The binder covered a patch of a flavodoxin family protein from Jatrophihabitans sp., where a loop tryptophan and small hydrophobic side chains lay among several arginines. All structures and binding outcomes described here were computed, not measured.

Target sequence: MRTLVVYESMYGNTQEIAEAVAAGLRTAGEARVLPVREAVLASLDGIDLLVVGGPTHAWGMTRARTRAQAITDGHRKGLRVTARPGDLGLREWLASQTGNGNGLASAAFDTRIKAPAAVTGRASRGMVRWLRRNGLVVLAPAVSFFVTRDSRLLAGETDRARRWGRELAERAGRREPSVKQAKQA

Starting 66-residue minibinder: GIDFDKVDFDNNPEALEVAREFFRLAREQGYDVSPDDDDDEEWEAALANPEIGELYDEFGRHFNPQ

Each binder mutant was made from and compared with the best design so far, and its mutations were dropped unless stated otherwise.

## Ala19→Ser and Phe59→Lys

Binder Ala19 rested against target Trp59, and binder Phe59 against target Ala58, Trp59 and Val119. When Ala19→Ser and Phe59→Lys were introduced, predicted affinity held. The lysine made no steady contact, while the serine hydrogen-bonded to target Trp59 and the Val119 backbone, possibly offsetting the lost ring.

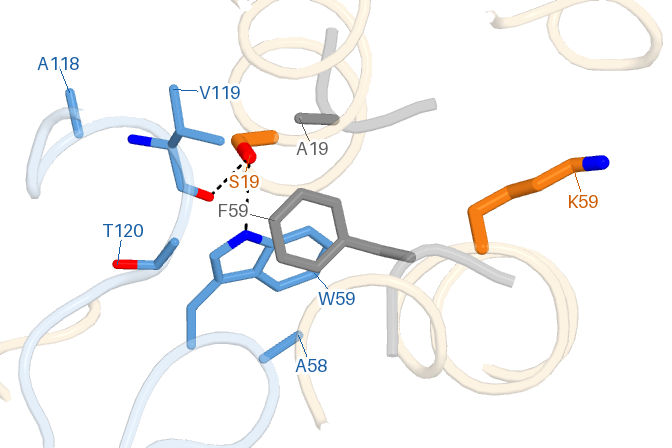
Ala19→Ser and Phe59→Lys, with old side chains gray, new ones orange, and target residues including Ala58, Trp59 and Val119 blue. Dashes in these pictures mark polar contacts in a single prediction; a bond that most other predictions lack is treated as absent in the text.

## Asp38→Asn

Binder loop residue Asp38 formed salt bridges with target Arg91 and Arg129. For Asp38→Asn, binding was expected to stay about level. The asparagine hydrogen-bonded to target Arg63 and Arg91, which may have compensated for the missing charge.

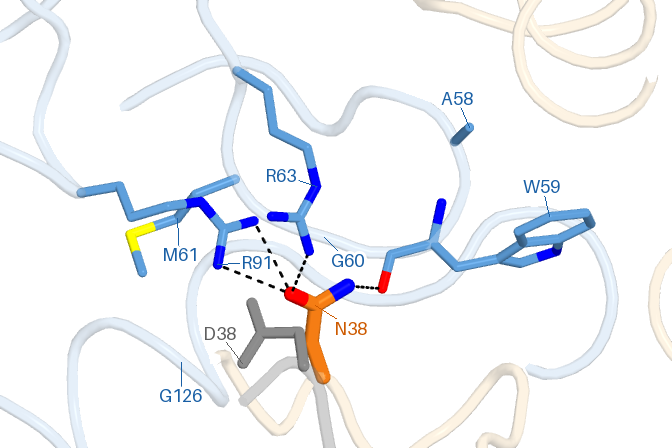
Asp38→Asn with target Gly60, Arg63 and Arg91.

## Trp43→Tyr

Trp43, in the binder's second helix, lay against target Trp59 and Arg63. Trp43→Tyr improved predicted binding and was carried forward. Tyrosine kept both contacts, and binder Asp38 gained contact with target Gly60 and a hydrogen bond to the Met61 backbone. The smaller ring may have let the neighboring loop settle closer.

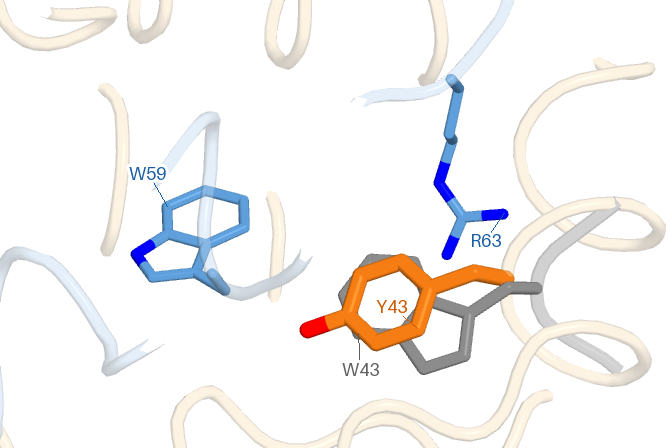
Trp43→Tyr with target Trp59 and Arg63.

## Ala19→Glu and Pro35→Arg

Binder Ala19, in the first helix, and Pro35, in a loop, both touched target Trp59. With Ala19→Glu and Pro35→Arg in place, computed affinity was about the same. The glutamate hydrogen-bonded to target Trp59, and the arginine to the backbone of target Ala117 and Ala118. Losses elsewhere, including binder Asp37's salt bridge to target Arg129, perhaps cancelled these gains.

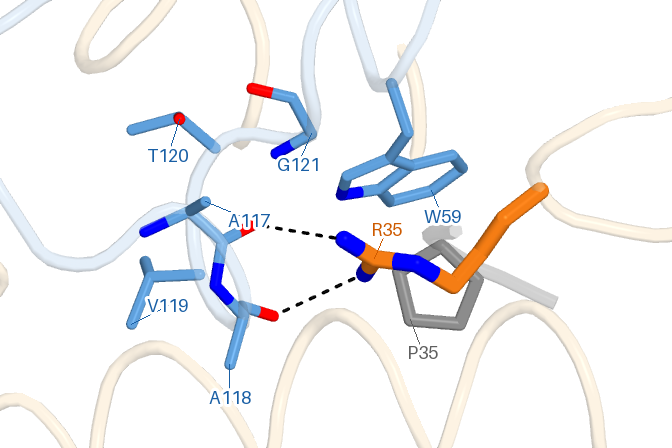
Pro35→Arg with target Trp59, Ala117 and Ala118.

## Asn64→Asp

Asn64, in the binder's tail, touched target His57 and hydrogen-bonded to the Ala58 backbone. For Asn64→Asp, binding was predicted to fall. Aspartate kept both contacts, but backbone hydrogen bonds from binder Gly53 and Asp57 to target Arg65 and Gln69 disappeared. A charge may be costly so near the target's backbone.

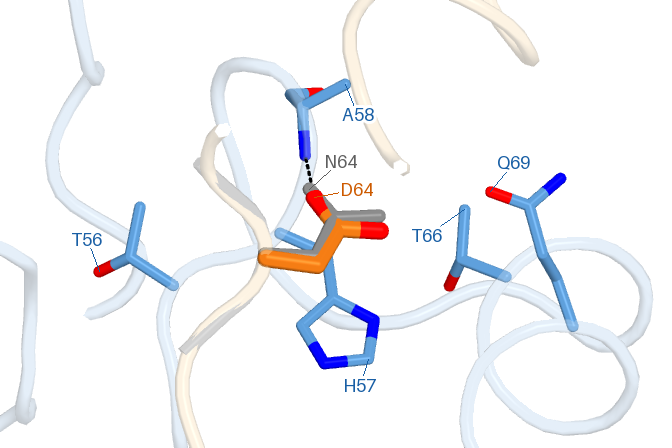
Asn64→Asp with target His57, Ala58 and Gln69.

## Glu54→Asp and Arg61→Leu

In the binder's third helix, Glu54 grazed target Arg65, and Arg61 grazed target Gln69 and Asp73. Glu54→Asp with Arg61→Leu left modelled binding about level. The aspartate had no lasting contact, and the leucine settled against Gln69 and Asp73, suggesting that these peripheral positions contributed little.

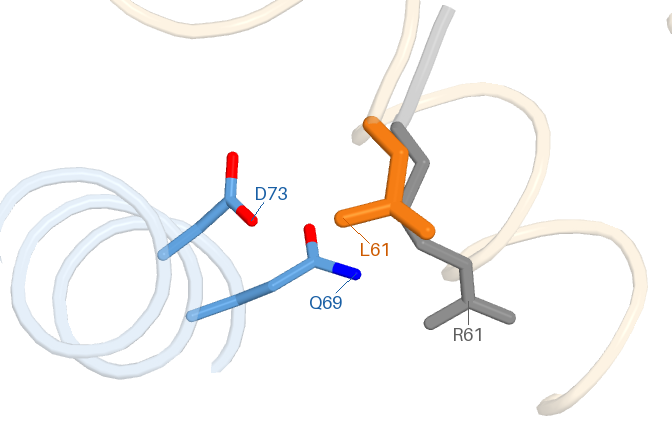
Arg61→Leu with target Gln69 and Asp73.

## Phe23→Met and Pro65→His

Binder Phe23 touched target Trp59, while binder Pro65 touched target Thr56 and Arg112 and bonded through its backbone to His57. When Phe23→Met and Pro65→His were introduced, predicted affinity fell. Methionine still met Trp59, but histidine shifted to target Ile113, Arg149 and Ser151. Losing either the aromatic ring or proline's rigidity could have been responsible.

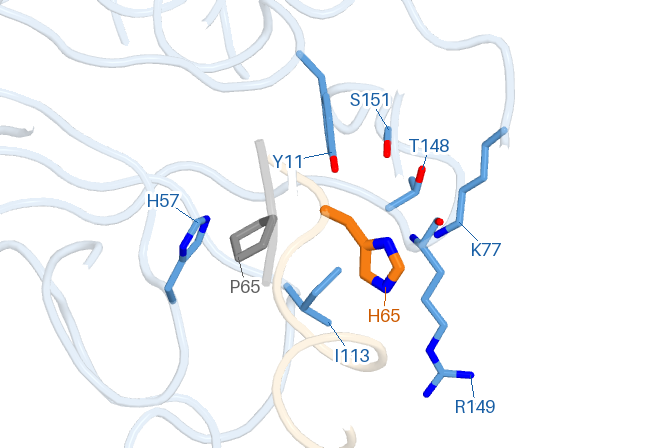
Pro65→His with target His57, Ile113, Arg149 and Ser151.

## Phe59→Leu

From the binder's third helix, Phe59 spanned target Ala58, Trp59 and Val119. For Phe59→Leu, binding was expected to fall sharply. Leucine reached only Trp59, and binder Ala19 lost its contact there. The hydrophobic center was probably left underfilled, without the serine at position 19 that may have cushioned the earlier lysine.

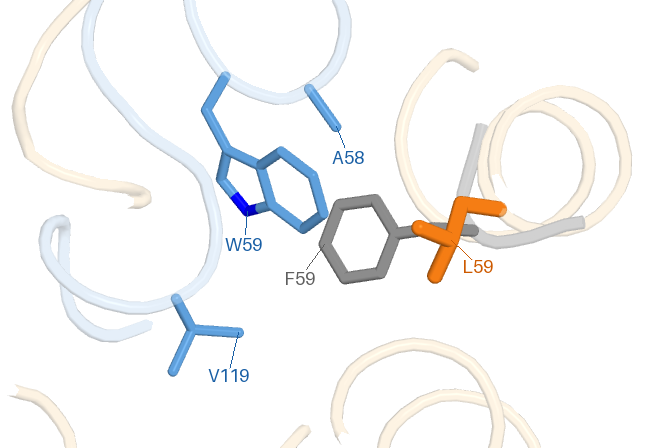
Phe59→Leu with target Ala58, Trp59 and Val119.

## Glu44→Leu

Glu44, in the binder's second helix, formed a salt bridge with target Arg63. Glu44→Leu worsened predicted binding. Leucine only brushed that arginine, and binder Asp38 also lost its bridge to it, suggesting weaker charge pairing as the cause.

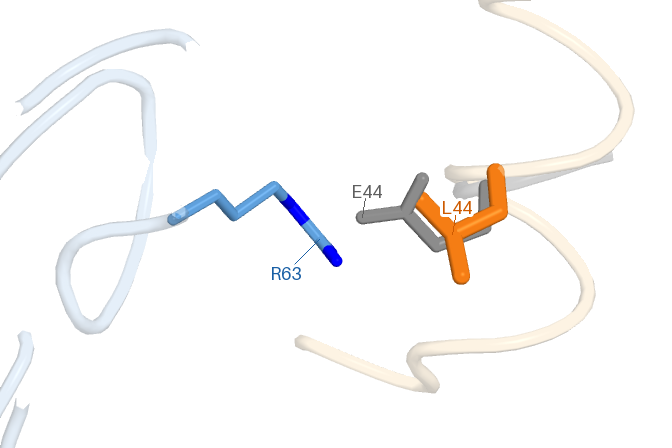
Glu44→Leu with target Arg63.

## Ile2→Phe and Glu44→Tyr

Binder Ile2 touched target Ala118, and binder Glu44 paired with target Arg63. With Ile2→Phe and Glu44→Tyr in place, computed affinity dropped. Phenylalanine spread across target Pro116, Ala118 and Val119, while tyrosine found no steady partner. Loss of the acid would fit the Glu44→Leu result, although the two mutations here were not separated.

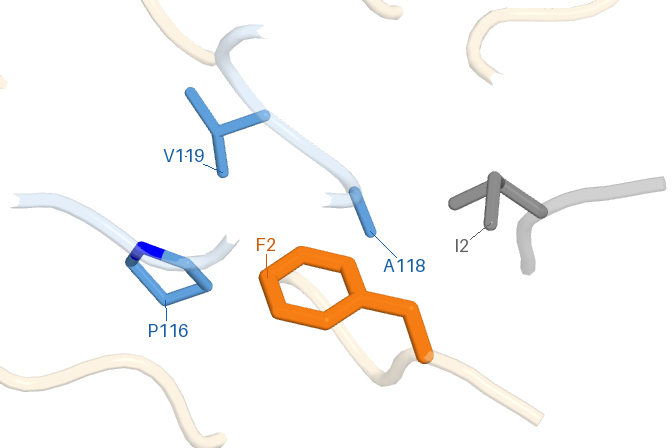
Ile2→Phe with target Pro116, Ala118 and Val119, the old binder overlaid on the new pose.

## Phe9→Trp and Ala19→Val

Binder loop residue Phe9 lay against target Pro116 and Val119, and binder Ala19 against target Trp59. For Phe9→Trp with Ala19→Val, binding was predicted to rise, and both were carried forward. Valine reached both Trp59 and Val119, whereas the new tryptophan gave up the old packing and bonded through its backbone to target Arg149. Binder Asp10, Asn12 and Leu16 gained contacts with target Arg149, Pro116 and Ala118, respectively. Fuller packing along the first helix may have helped, but neither mutation could be credited alone.

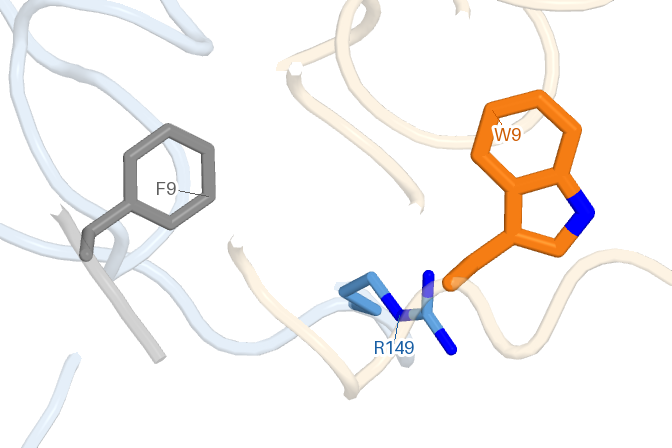
Phe9→Trp with target Arg149, the old binder overlaid on the new pose.

## Asp36→Ile and Tyr43→Glu

Binder loop residue Asp36 formed a salt bridge with target Arg129, and binder Tyr43 leaned on target Arg63. Asp36→Ile with Tyr43→Glu greatly worsened modelled binding. Isoleucine touched target Arg125 instead, glutamate paired with Arg63, and binder Asp38 lost its bridge to target Arg133. The new pairing apparently could not replace the loop's salt bridges, the aromatic ring, or both.

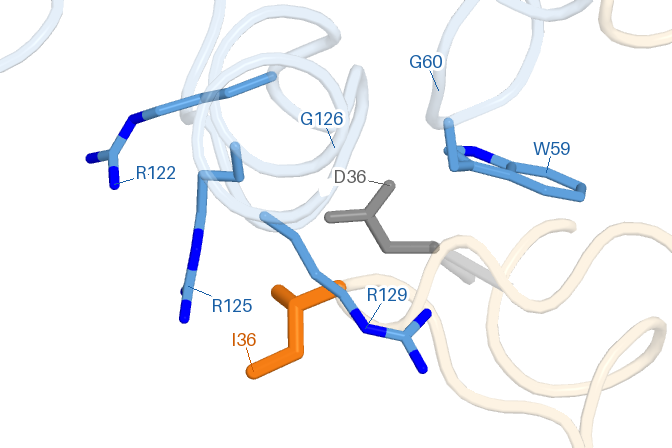
Asp36→Ile with target Arg125 and Arg129.

## Lys6→Ala and Ala15→Gln

Binder Lys6 had no steady contact, and binder Ala15 only skimmed target Val119. When Lys6→Ala and Ala15→Gln were introduced, predicted affinity fell. The new alanine stayed clear, glutamine grazed target Arg149, and the recently gained contacts of binder Asp10, Asn12 and Leu16 were lost. The larger glutamine may have displaced the start of the first helix, though it was not tested alone.

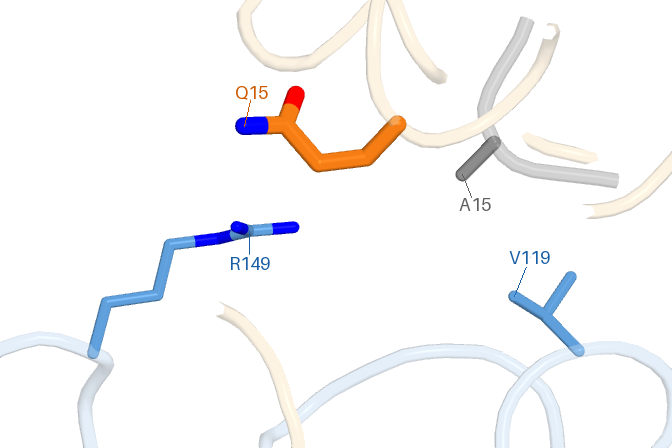
Ala15→Gln with target Val119 and Arg149.

## Asn12→Glu and Asn64→Asp

Binder Asn12 touched target Pro116, and binder Asn64 met target His57 and Ala58. For Asn12→Glu with Asn64→Asp, binding was expected to weaken. Both new residues kept these contacts, which therefore offered no explanation, but the outcome matched that of Asn64→Asp alone.

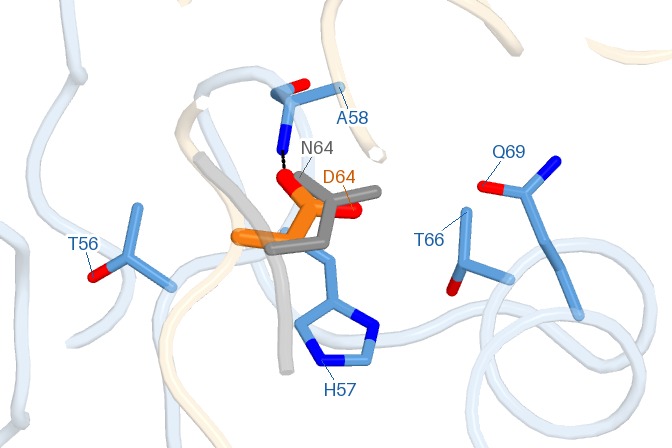
Asn64→Asp with target Thr56, His57 and Ala58.

## Glu42→Ile and Phe63→Leu

Binder Glu42 lacked a steady partner, while Phe63, in the binder's third helix, touched target Ile113 and Val119. Glu42→Ile with Phe63→Leu left predicted binding about the same. Isoleucine brushed target Trp59 and leucine kept only Val119, so a smaller hydrophobic residue may have sufficed at binder position 63.

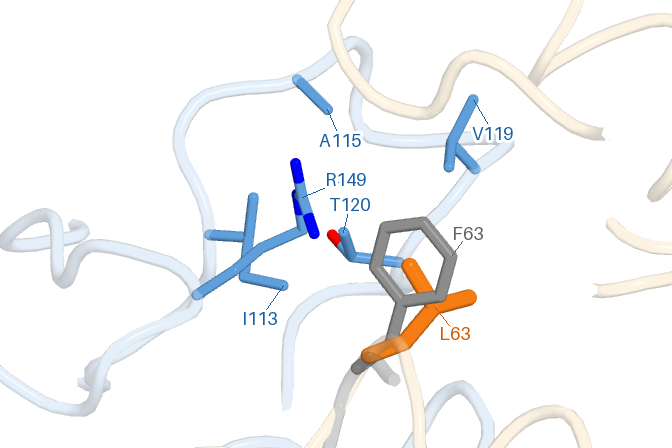
Phe63→Leu with target Ile113 and Val119.

## The final design and the target's preferences

The best design overall carried Phe9→Trp, Ala19→Val and Trp43→Tyr. It was predicted to bind far better than the starting design, with a confidently modelled interface.

Final sequence: GIDFDKVDWDNNPEALEVVREFFRLAREQGYDVSPDDDDDEEYEAALANPEIGELYDEFGRHFNPQ

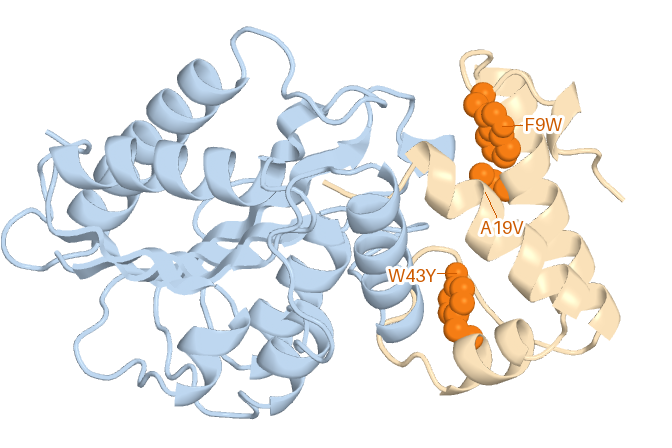
The final complex, with the target pale blue, the binder pale orange and side chains that differ from the start as orange spheres.

The predictions favored hydrophobic packing around target Trp59 and Val119, supplied by binder Val19, Phe22, Phe23, Tyr56 and Phe59, with Val19 favored together with Trp9. They preferred tyrosine to tryptophan at binder position 43, against target Arg63. An acidic binder loop, from Asp36 to Asp40, faced target Arg63, Arg91, Arg129 and Arg133, although position 38 tolerated asparagine. Glutamate was favored at binder position 44, even though its salt bridge was absent from the final model. In the binder's tail, neutral Asn64, Pro65 and Gln66 engaged the surface around target His57 and Thr14.

The predictions argued against leucine at binder position 59 above all, and against leucine at 44 and aspartate at 64. Asp36→Ile with Tyr43→Glu, Phe23→Met with Pro65→His, and Lys6→Ala with Ala15→Gln were disfavored as pairs, with no single mutation identified as the cause.